# Mutating a nanobody against a Rhodanobacteraceae carrier domain-containing protein

The target is a carrier domain-containing protein from Rhodanobacteraceae, possibly just one domain of it.

Target sequence: MTEPQSIDAIRDQVFAIIAKQAKIDVATIRNDSTLKDLGVASLDAIEVIFDIEEHFDIHFPDQGTNFDTDTVQHLIDAVVAAQAAGGEGGAQ

Starting nanobody, numbered sequentially rather than by an antibody scheme: QLQLVESGGGLVQAGGSMRLSCAASGSIGNYLMGWHRQAPGKQRELVAAILLSLAGADDSVKGRFTISRDNTKNTVYLQMNSLKVEDTAVYYCARSDRSSRGFSYWGQGTQVTVSS

Predicted complex (target, then binder):
């Protein structure tokens, strides 16, 4: 049984995924950073999003999400929203 | 099972343009989609990928190739401009399996030949 993750825990995990892909110190990442600001090229940004979906076992929606210009905070918010929408931890 | 069918390849003169299409038999909207190519004697290489609103291309084709998709038609496109002889290859459409990193579903490929 997986406990709900805190927003702080989700943020830390998102930061870690970004830091690993960008090969930077996680301490340099801020909530208001964009992937572009952190030096994540377009193909690498796609890998970040894919890694996040895989890590959290979620699927971001096709619409309403624009990671091209959004901050890391918006990405964290999208994870939280996707978890809430996909809260099907096998219940049926 | 998901099937991917590429079309639009053929012969084109250097400097020309060509648009490839990849028709999927199932949903592609939430999946990482990619175009790969394999030139004779070379390893298959990722050329462009798209996930959600993010699209990107390898540096070797950046500014010349653009990936896009139409989820209502389950189709992915590769617009290739300013083609070079070096772009000659078989081009493959691919989709990821969300349970693993990488591409699990592949089309049969379409030949693109760029003549000087």
């Amino acid at each position: 049984m997986t406990e709900p993750q805190s927003i702080d825990a989700i943020r830390d995990q998102v930061f870690a995924i970004i830091a690993k892909q960008a090969k930077i110190d996680v301490a340099t990442i801020r909530n208001d950073s964009t992937l572009k600001d952190l030096g994540v090229a377009s193909l690498d940004a796609i890998e970040v999003i894919f890694d996040i979906e895989e890590h959290f076992d979620i699927h971001f929606p096709d619409q309403g999400t624009n990671f091209d210009t959004d901050t890391v905070q918006h990405l964290i918010d999208a994870v939280v929203a996707a978890q809430a929408a996909g809260g099907e931890g096998g219940a049926q | 099972q998901l099937q991917l069918v590429e079309s639009g390849g053929g012969l084109v003169q250097a400097g020309g343009s060509m648009r490839l299409s990849c028709a999927a038999s199932g949903s592609i909207g939430n999946y990482l989609m990619g175009w790969h190519r394999q030139a004779p004697g070379k390893q298959r290489e990722l050329v462009a990928a798209i996930l959600l609103s993010l699209a990107g291309a390898d540096d070797s084709v950046k500014g010349r190739f653009t990936i896009s998709r139409d989820n209502t038609k389950n189709t992915v496109y590769l617009q290739m401009n300013s083609l070079k002889v070096e772009d000659t290859a078989v081009y493959y459409c691919a989709r990821s399996d969300r349970s693993s990193r990488g591409f699990s579903y592949w089309g049969q490929g379409t030949q693109v030949t760029v003549s000087s």

All structures and binding effects here are computed predictions, not experimental measurements.

## Leu51Phe

Leu51 sits in CDR2, and its contacts are unknown because the starting nanobody cannot be placed reliably on the target. After Leu51Phe, the binder is predicted to bind more tightly, and this design becomes the running best. The ring lies against target Ile46, Ile49, Phe50 and Glu53, probably covering this mostly hydrophobic helical patch better than leucine can.

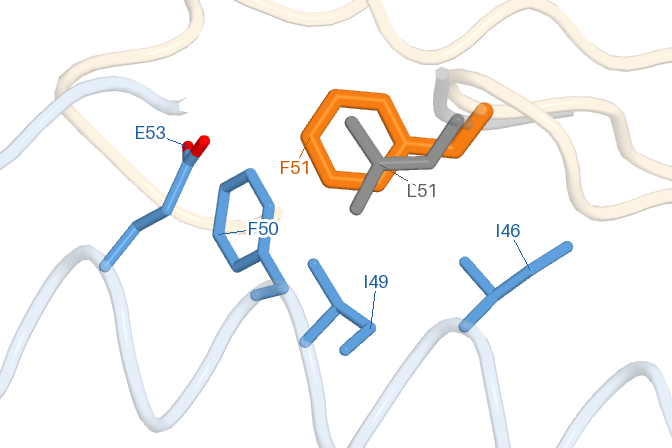
Leu51Phe, with the old side chain gray, the new one orange, and target Ile46, Ile49, Phe50 and Glu53 blue. Here and below, any dashes link polar atoms that lie close in one sampled model; only those that persist from model to model count as bonds in the text.

## Ser53Thr and Leu54Phe

In CDR2, Ser53 hydrogen-bonds to the target's Phe67 backbone, while Leu54 contacts target Ala45, Ile46, Ile49, Phe67 and Asp68. When these mutations enter the running best, predicted binding weakens, so both are dropped. Thr53 keeps the bond and adds packing against Phe67; Phe54 reaches target Leu35 but loses Asp68. Extra bulk at either position may fit poorly.

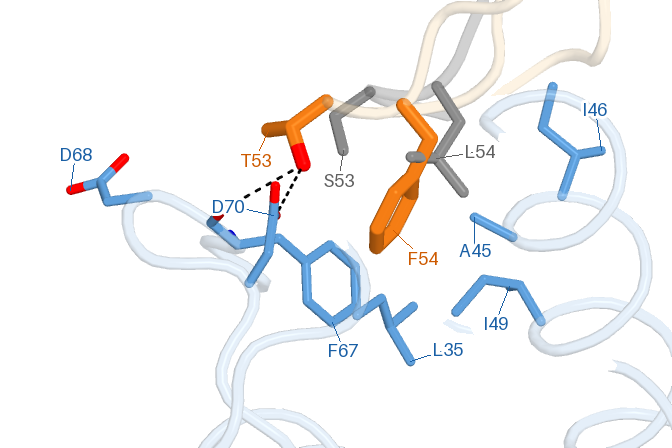
Ser53Thr and Leu54Phe near target Leu35, Ile46, Ile49 and Phe67.

## Phe51Val, Ala57Tyr, Arg98Lys and Arg101Asp

Phe51 covers the hydrophobic patch, and Ala57 in CDR2 grazes target Leu43. In CDR3, Arg98 forms a salt bridge with target Glu53, and Arg101 with Glu47, Asp51 and Glu54. On this prediction, the four mutations would make binding much weaker, and they are discarded. No reliable pose emerges, but valine offers less surface, and Asp101 would probably repel the acidic cluster.

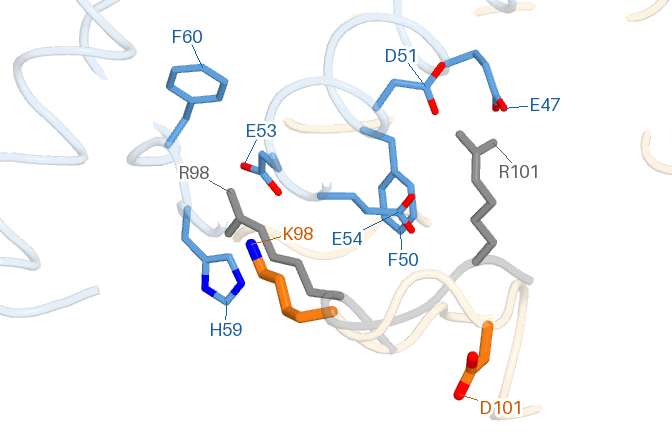
Arg98Lys and Arg101Asp overlaid on the earlier pose, near target Glu47, Asp51, Glu53 and Glu54.

## Ala49Tyr, Ser53Gln, Arg98His and Arg101Phe

Ala49 in CDR2 brushes target Leu43 and Ile46, Ser53 bonds to the target backbone, and both arginines pair with acids. Introduced together, these mutations are a large predicted setback and are not kept. The binder's placement is uncertain, though losing both arginines' salt bridges is a plausible cause.

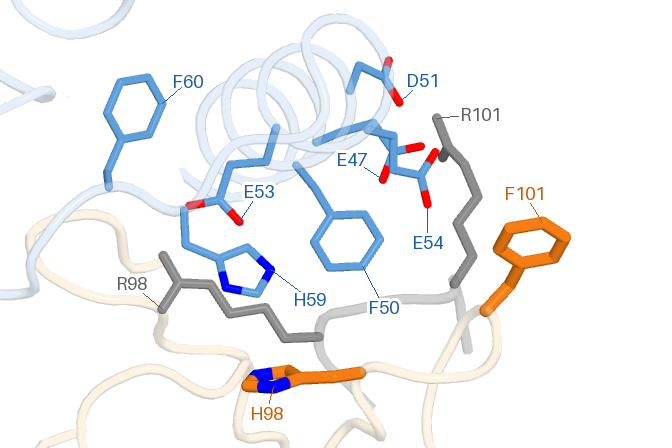
Arg98His and Arg101Phe overlaid on the earlier pose, near target Phe50, Glu53, Glu54 and His59.

## Phe51Leu, Leu54Phe, Gly56Ala and Ser100Asn

Phe51 and Leu54 supply hydrophobic packing. Gly56 in CDR2 skims target Ser42, Leu43 and Ile46, and Ser100 in CDR3 skims target Phe50 and Glu54. After these mutations, the binder is expected to bind far more loosely, so the running best stands. New contacts cannot be assigned, but the return to Leu51 probably contributes.

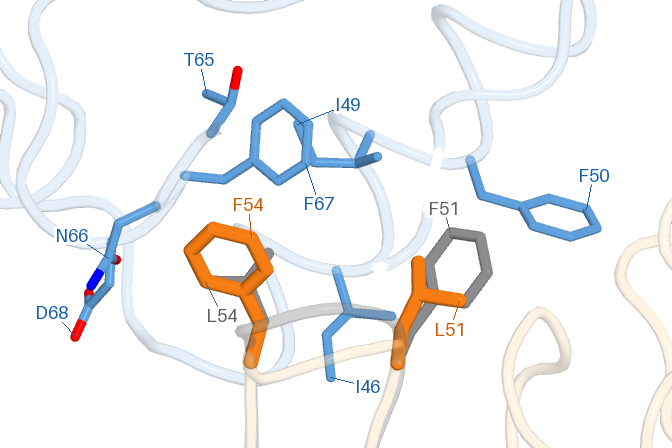
Phe51Leu and Leu54Phe overlaid on the earlier pose, near target Ile46, Ile49, Phe50 and Phe67.

## Phe51Asp and Leu54Val

Both original side chains rest against target Ile46 and Ile49. When the pair is introduced, predicted binding is greatly weakened, and the design is set aside. It has no dependable pose; burying aspartate against a hydrophobic patch would presumably be costly.

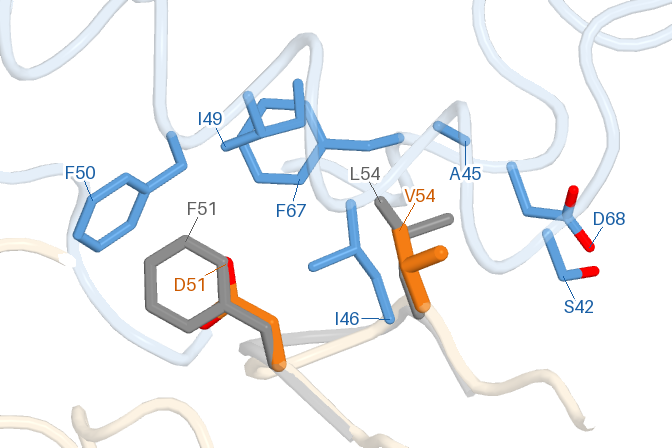
Phe51Asp and Leu54Val overlaid on the earlier pose, near target Ile46, Ile49 and Phe50.

## Gly29Tyr and Ser53Trp

Gly29 in CDR1 just reaches target Asp62, and Ser53 bonds to the target's Phe67 backbone. On this prediction, the two aromatics would make binding weaker, and neither stays. The pose is unresolved, although tryptophan lacks serine's hydroxyl and could crowd the target loop.

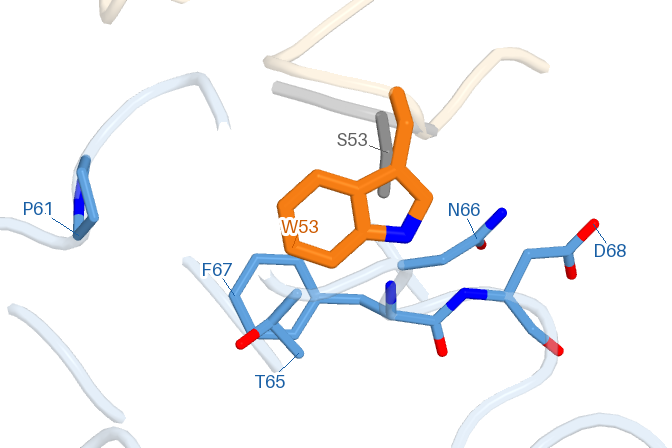
Ser53Trp overlaid on the earlier pose, near target Thr65, Asn66 and Phe67.

## Ser99Lys

Ser99 in CDR3 makes no lasting target contact. Introduced alone, Ser99Lys is predicted to be roughly neutral and is not adopted. Lysine finds no partner either, suggesting that positive charge needs suitable placement even against an acidic target.

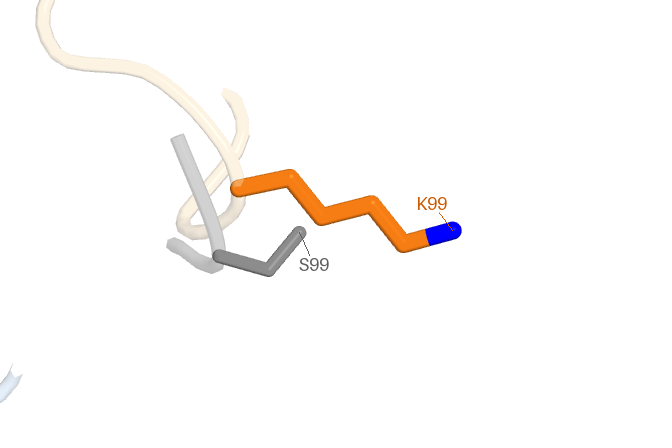
Ser99Lys, with no target residue close enough to draw.

## Phe51Ala and Leu54Lys

Phe51 and Leu54 share the hydrophobic surface around target Ile46 and Ile49. After these mutations, the binder is predicted to bind much more loosely, and both are rejected. No trustworthy pose remains, but removing the ring and putting a charge beside it probably undermines that packing.

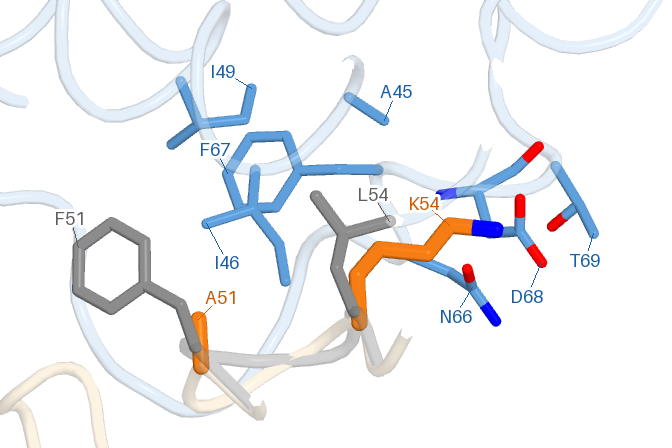
Phe51Ala and Leu54Lys overlaid on the earlier pose, near target Ile46, Ile49 and Phe67.

## Asn30Gly, Ala55Pro, Ser96Gly and Ser99Lys

Asn30 in CDR1 grazes target Asp62, and Ala55 in CDR2 makes a backbone hydrogen bond to target Ser42. In CDR3, Ser96 brushes target Phe50, while Ser99 has no steady partner. When all four are introduced, predicted binding improves, giving a new running best.

Pro55 lightly touches target Ser42 and Asp68, and the backbone bond to Ser42 passes to binder Ala57. Gly30 still grazes Asp62, while Gly96 and Lys99 make no steady contact. These contacts do not clearly explain the gain; proline and the glycines may reshape the loops.

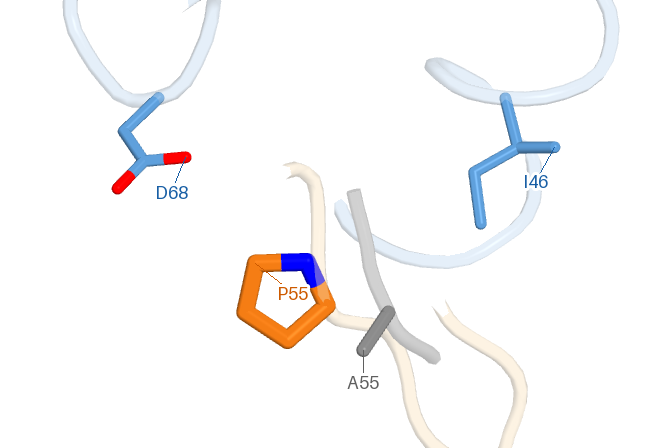
Ala55Pro near target Ile46 and Asp68.

## Leu32Asp, Ala49Asn, Leu54Gly and Arg98Ile

Leu32 in CDR1 leans on target Phe50, Ala49 skims the helix, and Leu54 contacts target Ala45, Ile46, Phe67 and Asp68. Arg98 engages target Glu53, His59 and the Phe60 backbone. Introduced into this binder, the mutations are a major predicted setback and are dropped. The pose becomes uncertain, plausibly because two hydrophobic side chains and a salt bridge go at once.

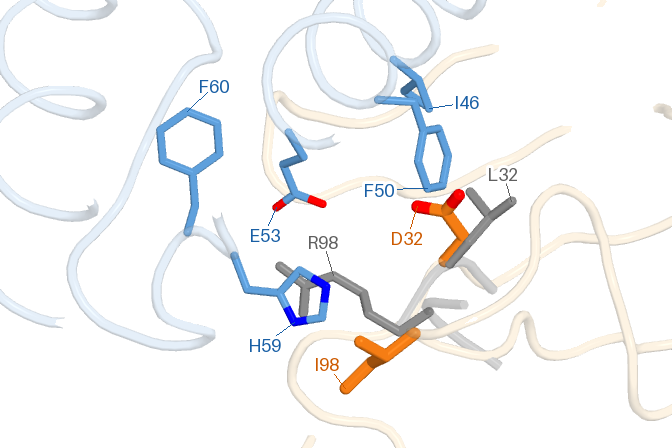
Leu32Asp and Arg98Ile overlaid on the earlier pose, near target Phe50, Glu53, His59 and Phe60.

## Gly29Tyr, Gly30Arg, Phe51Met and Ala57Ser

Both glycines brush target Asp62, Phe51 covers the hydrophobic patch, and Ala57 bonds to target Ser42. After these mutations, the binder is expected to bind far more loosely, and none is retained. Without a reliable pose, I can only suspect the missing ring or crowding in CDR1.

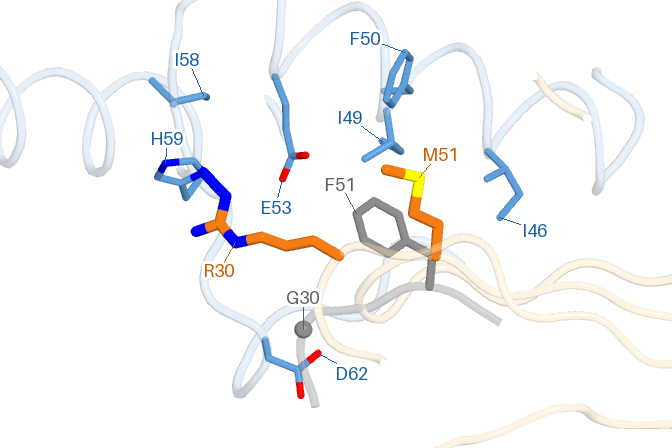
Gly30Arg and Phe51Met with target Ile46, Ile49, Phe50 and Asp62.

## Gly56Ala

Gly56 makes only glancing contact with target Ser42, Leu43 and Ile46. When Gly56Ala enters the running best, predicted binding weakens, so glycine stays. Alanine packs against all three, yet binder Arg98 loses its hydrogen bond to the target's Phe60 backbone. The methyl may shift the binder, buying local contact at a cost elsewhere.

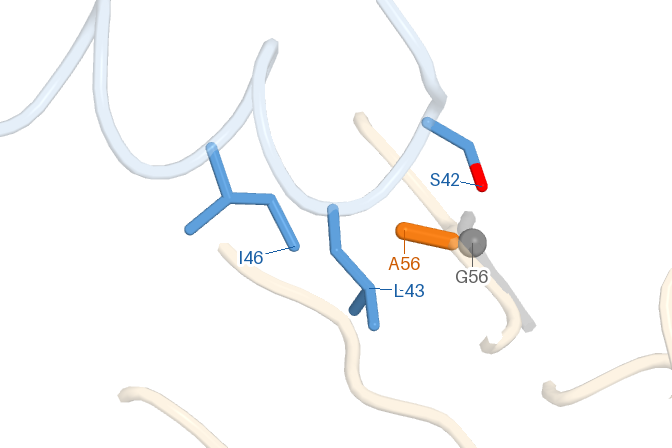
Gly56Ala beside target Ser42, Leu43 and Ile46.

## Ser100Thr

Ser100 now has no persistent target contact. On this prediction, Ser100Thr would make binding essentially no different, and serine remains. Threonine also stays clear of the target, which probably explains the indifference.

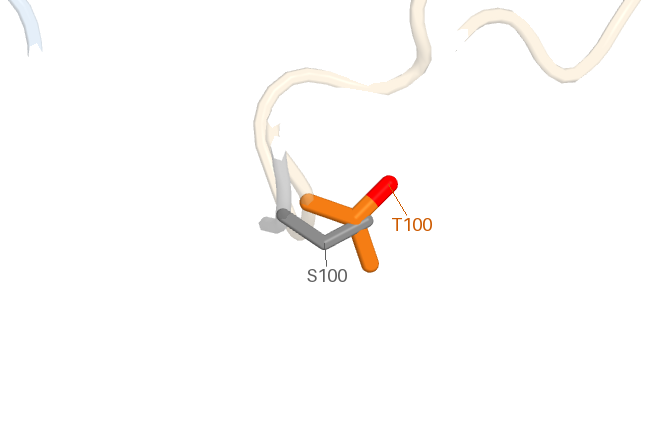
Ser100Thr, with no target residue near enough to show.

## Gly29Ser, Gly102Glu and Ser104Asp

Gly29 grazes target Asp62, while Gly102 and Ser104 in CDR3 lack steady target contacts. Introduced together, these mutations are a predicted improvement and join the running best. Ser29 hydrogen-bonds to Asp62, whereas neither new acid engages the target. That bond is the simplest explanation, although no design isolates it.

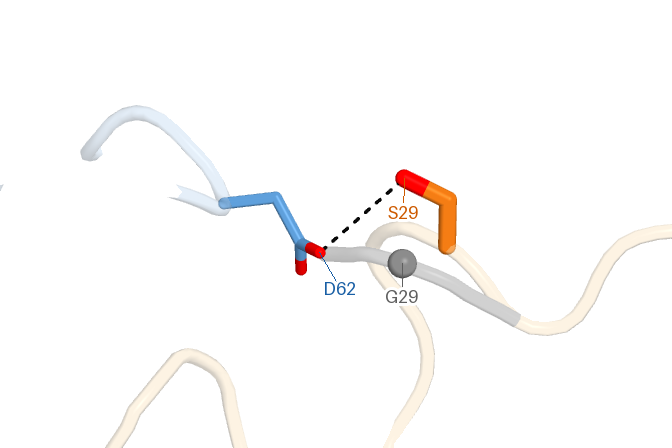
Gly29Ser beside target Asp62.

## Phe51Leu and Gly56Ala

Phe51 touches target Ile46, Ile49, Phe50 and Glu53, and Gly56 skims the start of that helix. After both mutations, the binder is predicted to bind much more loosely, so neither is carried forward. Ala56 again packs more closely and binder Leu32 gains target Ile46, but Leu51 misses Glu53. Binder Arg69 loses its salt bridge to target Asp62, and Arg98 its contact with target His59. Gly56Ala alone costs less in the earlier background, suggesting that losing the ring adds to the damage.

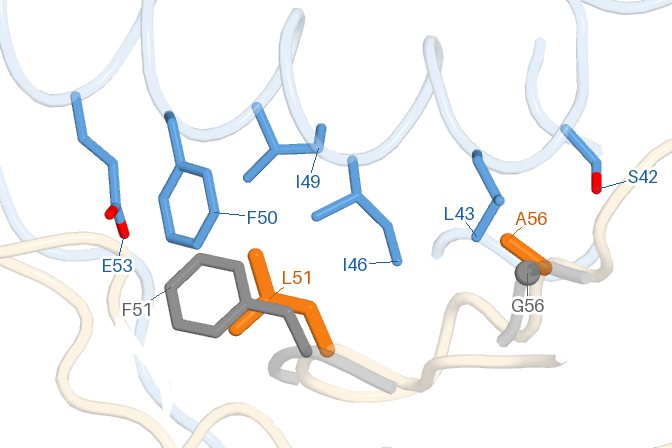
Phe51Leu and Gly56Ala near target Ser42, Leu43, Ile46, Phe50 and Glu53.

## Phe51Met, Leu54Ile, Pro55Leu and Ala57Ile

Phe51 covers the helix, Leu54 spans helix and loop, Pro55 brushes target Ser42 and Asp68, and Ala57 bonds to Ser42. When these mutations are introduced, predicted binding is greatly weakened, and the running best holds. Ile57 keeps the backbone bond, but Met51 loses target Glu53, Ile54 loses target Ala45 and Asp68, and Leu55 grazes only Ser42. Arg98 also leaves target His59. Thinner packing overall is the likely cause.

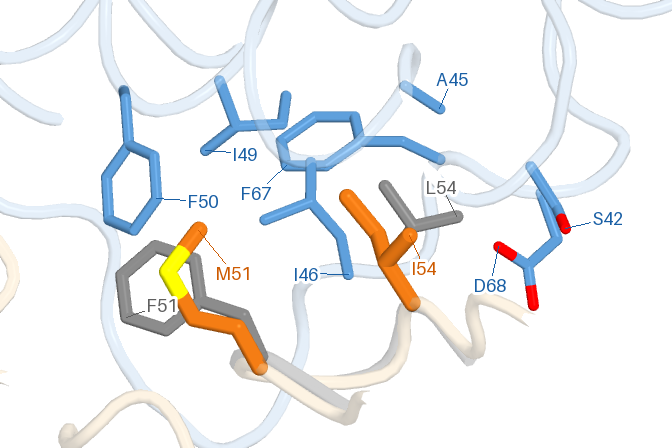
Phe51Met and Leu54Ile near target Ile46, Ile49, Phe50 and Phe67.

## Leu54Thr and Ala57Glu

Leu54 contacts target Ala45, Ile46, Phe67 and Asp68, and Ala57 makes its backbone bond to target Ser42. On this prediction, the pair would make binding stronger, and it joins the running best.

Thr54 touches target Ile49 and hydrogen-bonds to the Phe67 backbone, while Glu57 preserves the Ser42 bond. Binder Ser53, by now bonded to the target's Thr65 backbone, switches to the backbones of Asp62 and Gly64. A small polar residue at 54 may suit the loop's exposed backbone, but the two mutations' effects cannot be separated.

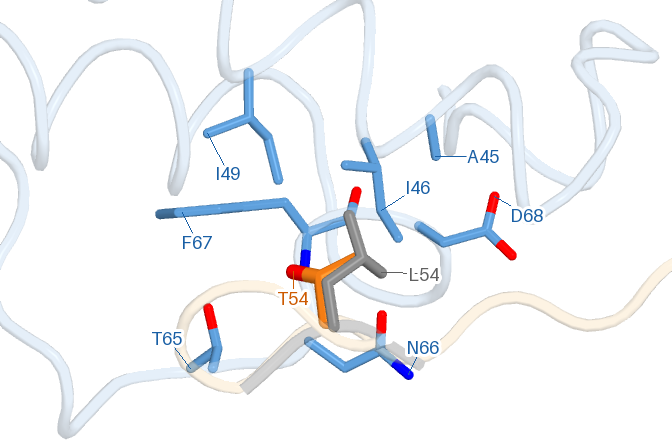
Leu54Thr near target Ile46, Ile49, Thr65 and Phe67.

## The overall best design and what the target wants

The overall best carries Gly29Ser, Asn30Gly, Leu51Phe, Leu54Thr, Ala55Pro, Ala57Glu, Ser96Gly, Ser99Lys, Gly102Glu and Ser104Asp. It is predicted to bind far better than the start, with a confidently modelled interface.

Final sequence: QLQLVESGGGLVQAGGSMRLSCAASGSISGYLMGWHRQAPGKQRELVAAIFLSTPGEDDSVKGRFTISRDNTKNTVYLQMNSLKVEDTAVYYCARGDRKSREFDYWGQGTQVTVSS

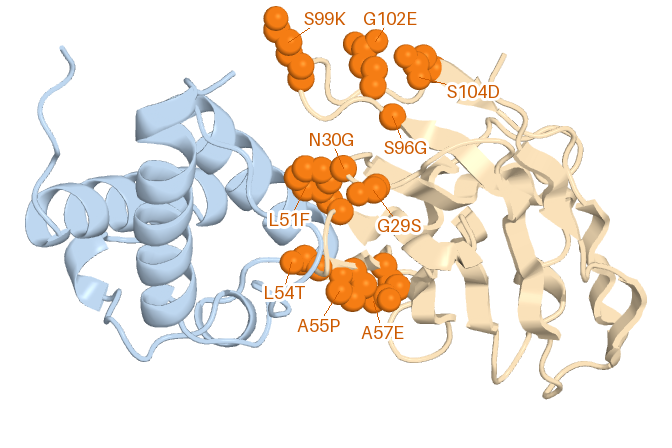
The final complex, with the target pale blue, the binder pale orange, and side chains that differ from the start as orange spheres.

The predictions favor a hydrophobic center: binder Phe51 over target Ile46, Ile49 and Phe50, supported by Leu32 on target Phe50, Leu46 on target Leu43, and Leu52 on target Phe60. Beside it, they favor arginines at binder positions 98 and 101, facing the helix's acids, although these are only ever replaced alongside other residues.

Along the target loop, they favor small hydrogen-bonding side chains at binder positions 29, 53 and 54, with framework Arg69 and Asn71 also holding target Asp62. Position 57 bonds through its backbone, and position 56 does better as glycine than as alanine.

They argue against replacing Phe51, removing the CDR3 arginines, or adding bulk at 53, 54 or 56. Single mutations at 99 and 100, away from the target, are expected to change little.